User: The target is an ankyrin repeat-containing protein from Bacteroidota: MGIFSKKEKKSEVKSSYNEENEINLFDVDIHSEAFLEKVRELKDVNKKFQKGFNLLHFACEYHNIQLAKELLERNIAIEEKNIHGNTPLWIAVFNSKENYEMVDLLMLHHANPNSVNNAGNTPLKLAESFGDELLIRRLKPTG

The starting design is a 64-residue minibinder: MTYEENFKKVAKEFKEMLEKGDKEIEEAKKNGKDPEDVLEDYEWDILAFEKALKWLAEKIKKQQ

Backbone model:
Amino acid sequence: MGIFSKKEKKSEVKSSYNEENEINLFDVDIHSEAFLEKVRELKDVNKKFQKGFNLLHFACEYHNIQLAKELLERNIAIEEKNIHGNTPLWIAVFNSKENYEMVDLLMLHHANPNSVNNAGNTPLKLAESFGDELLIRRLKPTG
Amino acid sequence: MTYEENFKKVAKEFKEMLEKGDKEIEEAKKNGKDPEDVLEDYEWDILAFEKALKWLAEKIKKQQ
């Protein structure tokens, strides 16, 4: 959790009344093996939670690489936009802080660095705003 | 580009984004729409600019 978000902390998982998934997700640490086991039991990995987050958004927010890998193997909607128009890749860039592993994983799976959020920003534009040249390079096609 | 040059660039971009958001709020009011919906669209981007500026300030401080 490198990024403070007052609304996100309060609302994205704990206020959802999803009978099967809310109880399991709130009862265990997102970084735990128990969390992964609960995710493996889900019939539909594309389930959406409060504020339009899917599980890949959460994996990016919490830097959970193993969760992200498993979700991508199960064909989670990699371009899903939450209510702010942010894709999982946008969140991965937002949270990178010089750790590029999540960005690299998403780009390996062909995430779109030019997806436009509700404010008109993109993952690539965000990286350009950070001025992090290593991050920017990862978001561009290789020549 | 130095961290100082990047800081100035990001601060200018942040100001421009806030000006865009202010115009959209005024347009929402004229059209009878809730301006809070505009604020919600910019929420994460505001946080992103604040994070970028803090990160750059930390880098500038560490160069000293």

Where do they meet?

Expert: Mainly along the binder's second helix. Its Trp44 lies against target Phe53, His84, Trp90 and Phe94, while its Asp45 hydrogen-bonds to target Asn117 and Asn121. From the first helix, binder Val10 and Glu13 reach target Ser129. All structures and binding effects here are computed, and would need experiments to confirm them.

User: True or false: relative to the starting design, E43D would favor binding.

Expert: False; predicted binding is about the same. Binder Glu43 only grazes target His84, as does the shorter Asp43, which keeps the negative charge. Although the pose shifts, the starting design remains the reference, meaning the best so far and the basis for the next mutation.

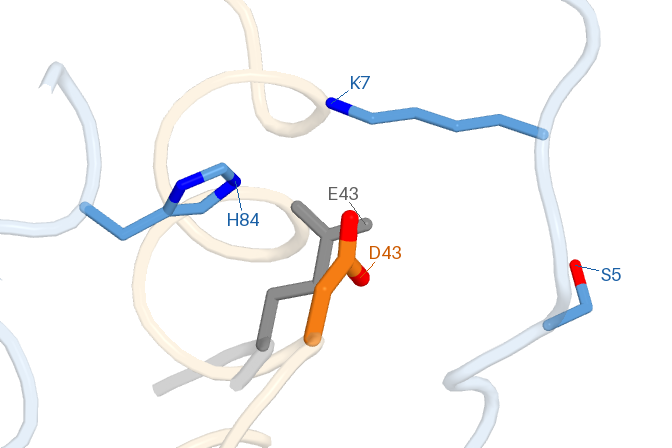
E43D is shown with the old side chain in gray, the new one in orange, and target Ser5, Lys7 and His84 in blue. In every panel, a dashed line is a polar contact in that particular model; only those that persist from model to model count as bonds in the text.

User: Does A48T make this a better or a worse binder?

Expert: A worse binder, by prediction. Binder Ala48 nestles against target Trp90 and Phe94, and the threonine design cannot be placed reliably on the target. A branched, partly polar side chain probably fits poorly so close to those rings. Ala48 stays.

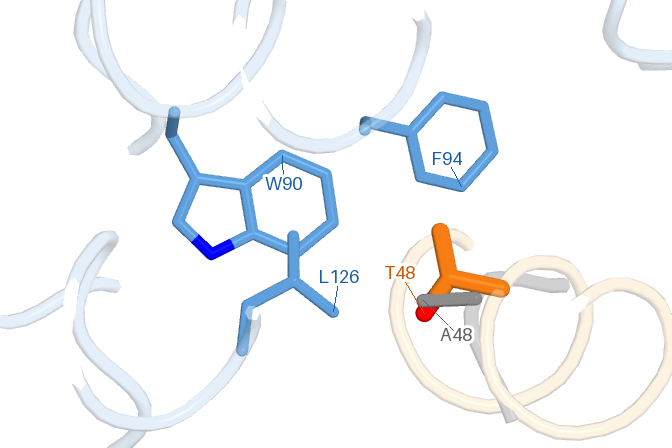
A48T is laid onto the earlier design's pose, beside target Trp90, Phe94 and Leu126.

User: Should I expect D45E to boost binding?

Expert: No, expect essentially no change. Like the aspartate, binder Glu45 hydrogen-bonds to target Asn117 and Asn121 and rests on Ala119, so this polar loop seems to accept a carboxylate at either length. Binder Trp55 also gains contact with target Gly131 and Asp132, but the reference is unchanged.

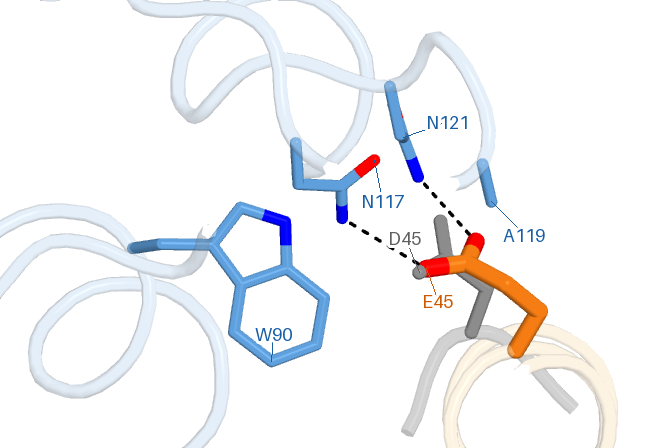
D45E is shown with target Trp90, Asn117, Ala119 and Asn121.

User: In which direction does E13H push binding?

Expert: Nowhere much; predicted binding stays put. Binder Glu13 hydrogen-bonds to target Ser129, whereas His13 finds no lasting partner. Meanwhile, binder Leu18, Ile25 and Leu39 pick up target Phe4. Either the hydrogen bond contributes little or the new packing offsets its loss. The reference keeps Glu13.

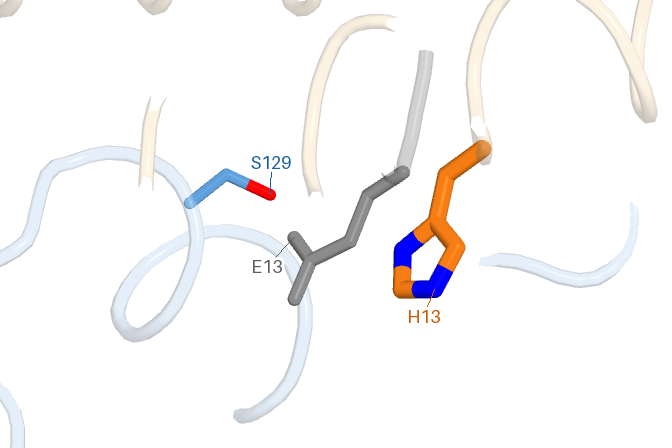
E13H is shown beside target Ser129.

User: Would you expect N6R to destabilise the complex?

Expert: No, the complex is predicted to be stabilised. Binder Asn6, in the first helix, hardly reaches target Gly131. Arg6 packs against it, hydrogen-bonds to the backbone of target Glu128 and forms a salt bridge with target Glu133. A long, positive side chain plausibly suits this acidic edge. The pose also shifts, bringing binder Leu18 and Ile25 onto target Phe4, and binder Asp22 onto target Gly2. This design becomes the reference.

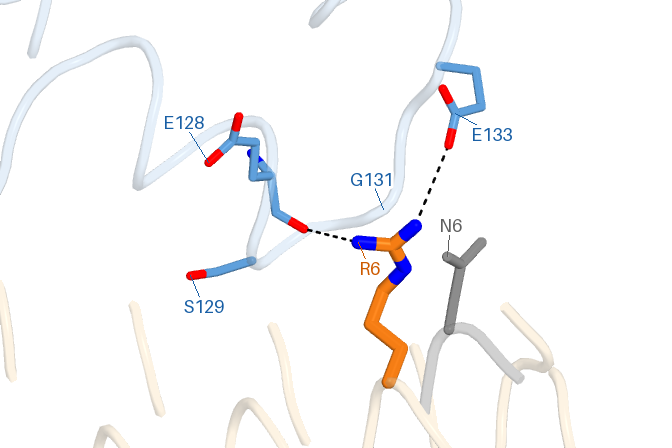
N6R is shown with target Glu128, Ser129, Gly131 and Glu133.

User: Does W44Q reduce binding?

Expert: Yes, it reduces predicted binding. In the reference, binder Trp44 sits among target Phe53, His84, Trp90, Ile91 and Phe94. With glutamine, no dependable pose emerges. The smaller, polar amide presumably cannot replace a broad indole ring on this largely aromatic surface, so Trp44 is retained.

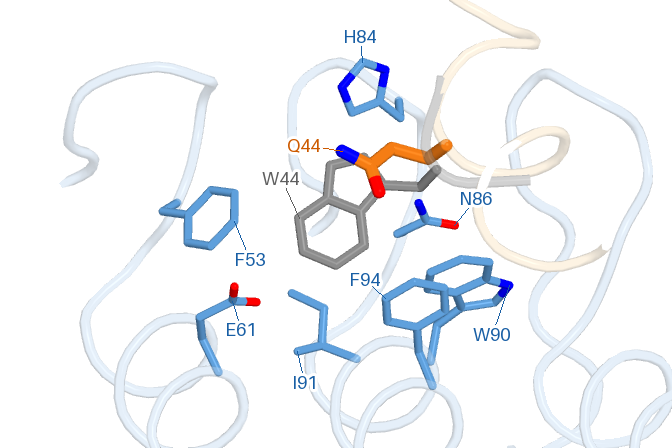
W44Q is shown with target residues including Phe53, His84, Trp90, Ile91 and Phe94.

User: True or false: relative to the reference, L39K would favor binding.

Expert: False; computed binding is largely unaffected. Binder Leu39 touches target Ile3 and Phe4, while Lys39 makes no consistent contact. Binder Leu18, Asp22 and Ile25 also lose their contacts with the target's N-terminal stretch, which suggests that packing there is worth little. The mutation is not carried forward.

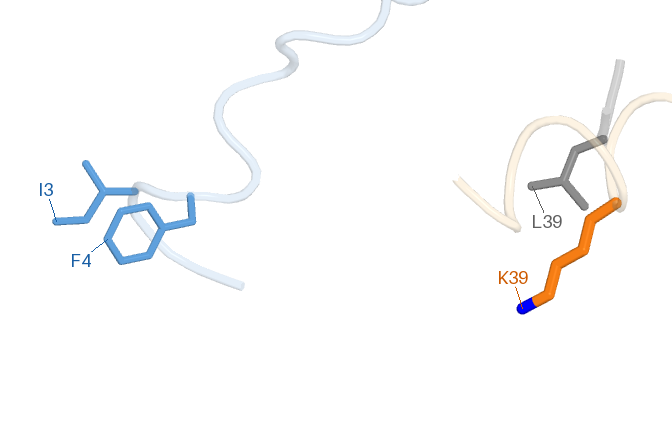
L39K is shown near target Ile3 and Phe4.

User: Is the binder better or worse with V10L?

Expert: Far better, according to the prediction. Binder Val10 contacts target Ser129, and the longer Leu10 reaches target Phe130 too, putting a hydrophobic side chain against an aromatic ring. The pose shifts as well. Binder Arg6 trades its bonds to target Glu128 and Glu133 for a salt bridge with Glu98 and a hydrogen bond to the Phe130 backbone, while binder Tyr3 gains a hydrogen bond to target Glu98. Both the packing and this rearrangement may contribute. The reference now carries N6R and V10L.

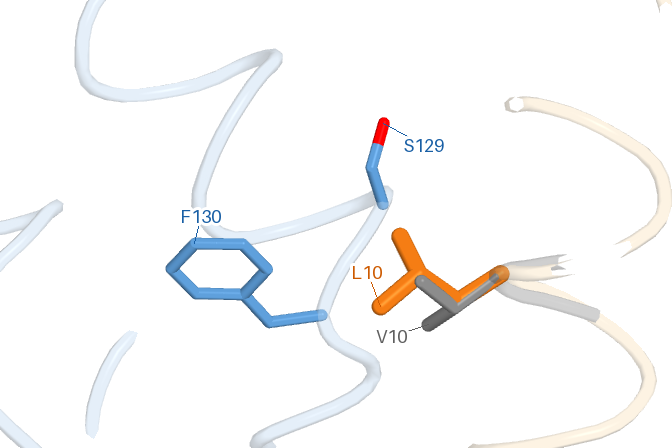
V10L is shown with target Ser129 and Phe130, with the old binder laid onto the new pose.

User: Should I expect a boost from W44K?

Expert: No, expect a steep decline. Binder Trp44 still occupies the patch formed by target Phe53, His84, Trp90, Ile91 and Phe94, and the lysine design has no trustworthy pose. As with glutamine, losing the large ring is the likely cause, and putting a charge among those side chains may add to the cost. Trp44 stays.

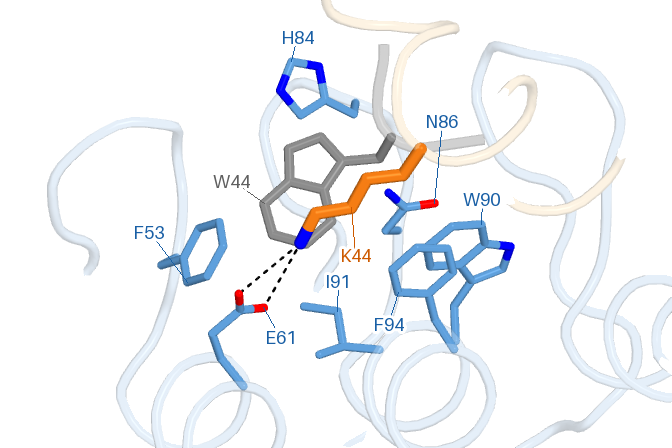
W44K is shown with target residues including Phe53, Glu61, His84, Trp90 and Phe94.

User: Which way does E40T move binding?

Expert: Neither way, as modelled. Binder Glu40 skims target Ile83 and His84, while Thr40 hydrogen-bonds to that histidine through its own backbone. Binder Trp44 gains a hydrogen bond to the same histidine, but binder Glu43 exchanges its own for simple packing. This looks like an even trade, and the reference stands.

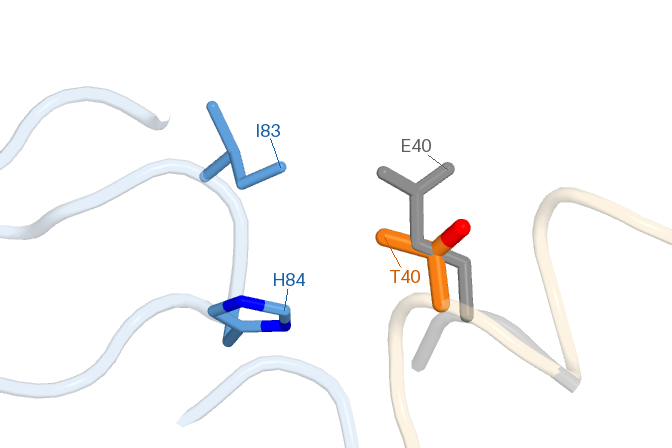
E40T is shown beside target Ile83 and His84.

User: Would K51W destabilise the complex?

Expert: No, its stability is expected to stay about the same. Binder Lys51 leans on target Phe94, and so does Trp51. The hydrocarbon part of lysine may already supply what packing is useful here, leaving little for a ring to add. Lys51 is kept.

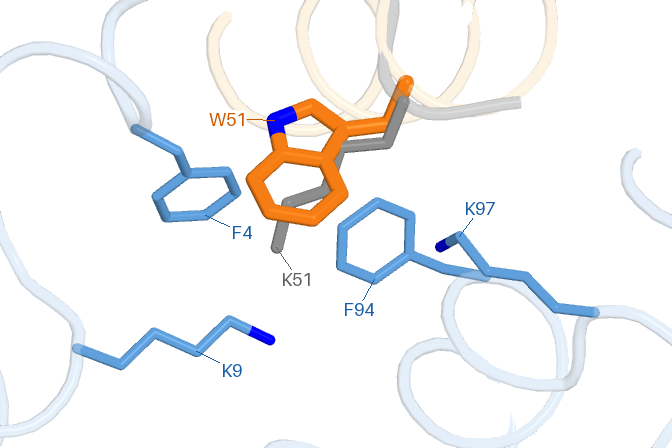
K51W is shown with target Phe4, Lys9, Phe94 and Lys97.

User: Does D22P weaken binding?

Expert: Yes, predicted binding falls sharply. Binder Asp22 has no persistent target contact in the reference, yet the proline design cannot be positioned with confidence. Lost side-chain contacts do not explain that. Proline lacks a backbone amide hydrogen and tends to kink helices, so it probably distorts the first helix. The reference keeps Asp22.

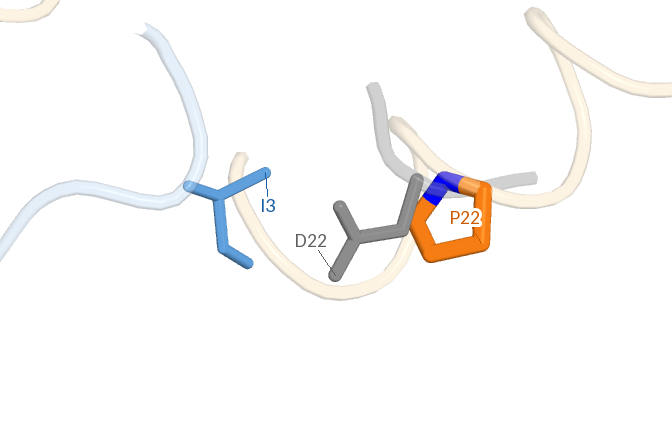
D22P is laid onto the earlier design's pose, with target Ile3.

User: True or false: F49Y would favor binding over the reference.

Expert: False; it is predicted to disfavor binding. Binder Phe49, in the second helix, lies against target Leu126 and Ser129. Tyr49 still touches the serine and adds a hydrogen bond to it, but loses the leucine. The hydrophobic contact appears to be worth more than the new polar one, and Phe49 stays.

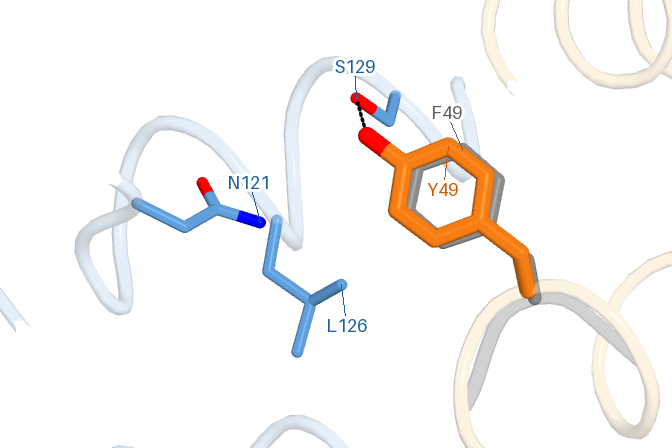
F49Y is shown with target Asn121, Leu126 and Ser129.

User: Does E36M give a better or a worse binder?

Expert: Neither; the predictions are comparable. Binder Glu36 has no regular partner on the target, whereas Met36 rests against target Lys7 and Glu8. These charged residues near the N-terminus probably offer a hydrophobic side chain little reward. The reference is unchanged.

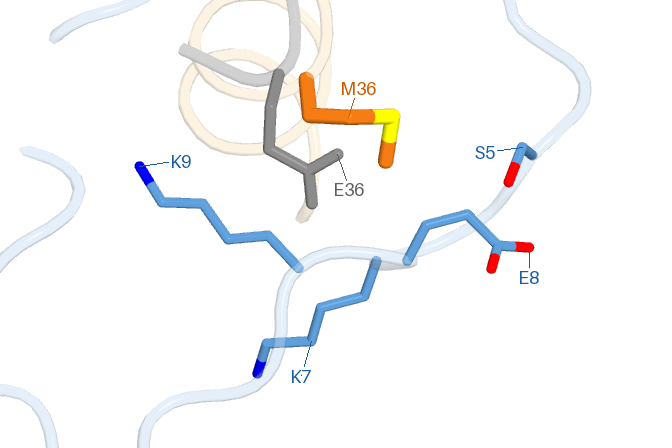
E36M is shown with target Ser5, Lys7, Glu8 and Lys9.

User: Is L18V likely to boost binding?

Expert: No, expect about the same. Binder Leu18 makes no sustained target contact in this reference, and Val18 picks up target Ile3. Again, touching the target's N-terminal stretch seems to count for little. Leu18 remains.

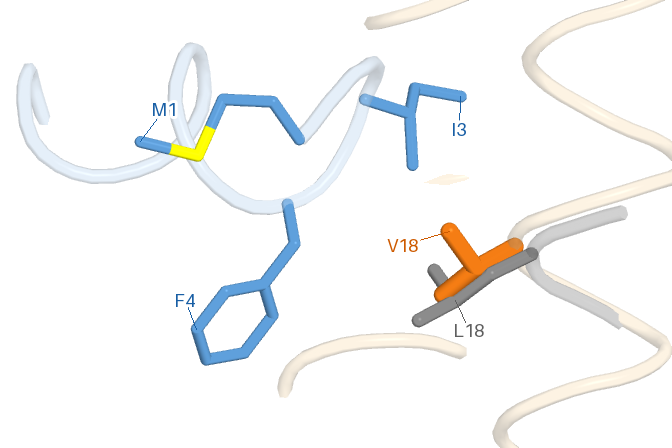
L18V is shown near target Met1, Ile3 and Phe4.

User: In which direction does A52M push binding?

Expert: Upward, in the prediction. Binder Ala52 already touches target Phe130, and Met52 keeps that partner. Its longer, flexible side chain may cover the ring more fully, though the contacts alone do not establish why it helps. Binder Asp41 loses its hydrogen bond to target Asn118 without cancelling the gain. A52M joins N6R and V10L in the reference.

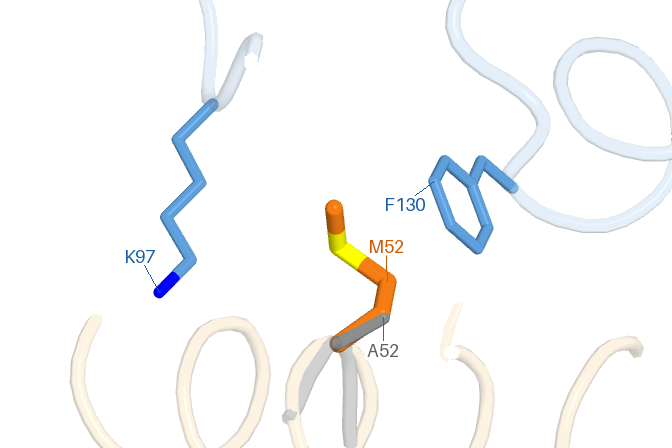
A52M is shown with target Lys97 and Phe130.

User: Would you expect L10Q to destabilise the complex?

Expert: Yes, the modelled complex is less stable. Binder Leu10 contacts target Ser129 and Phe130, while Gln10 keeps only the latter. Binder Ala48 also loses target Trp90, and binder Phe49 loses target Leu126. Binder Asp41 regains its hydrogen bond to target Asn118 and binder Met52 reaches target Lys97, but these do not compensate. Taken with valine, this suggests that position 10 needs both reach and a nonpolar tip. Leu10 stays.

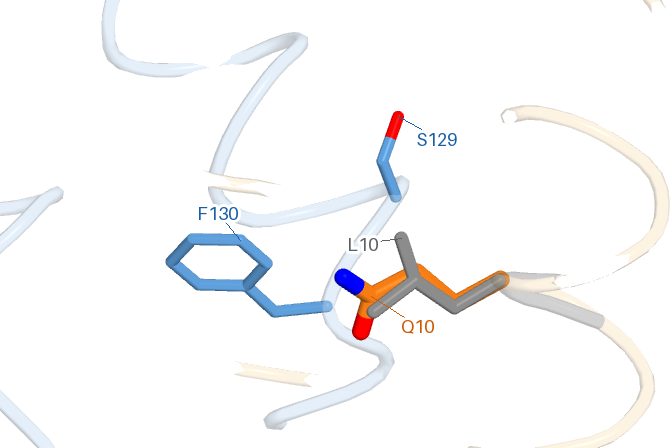
L10Q is shown with target Ser129 and Phe130, with the old binder laid onto the new pose.

User: Which design is best overall?

Expert: The one carrying N6R, V10L and A52M: MTYEERFKKLAKEFKEMLEKGDKEIEEAKKNGKDPEDVLEDYEWDILAFEKMLKWLAEKIKKQQ

It is predicted to bind far better than the starting design, and its interface is modelled with confidence.

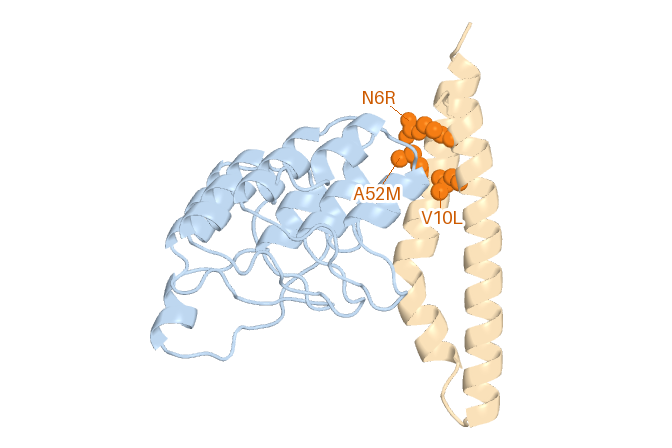
The whole final complex is shown with the target in pale blue, the binder in pale orange, and the side chains changed by N6R, V10L and A52M as orange spheres.

User: What does this target want from a binder?

Expert: The predictions favor hydrophobic coverage of two patches. The one around target Trp90 and Phe94 takes a large aromatic ring at binder position 44 and a small side chain at 48, with binder Leu47 and Lys51 alongside. The other, around target Leu126, Ser129 and Phe130, takes nonpolar side chains with enough reach: binder Leu10, Phe49 and Met52.

At the rim, they favor a long, positive side chain at binder position 6, where arginine joins Tyr3 in engaging target Glu98. Either acidic residue at binder position 45 can hydrogen-bond to target Asn117 and Asn121.

They disfavor polar replacements for binder Trp44 or Leu10, threonine at 48, an added hydroxyl at 49 and proline within the first helix. Extra contacts with the target's N-terminal stretch bring no clear predicted benefit.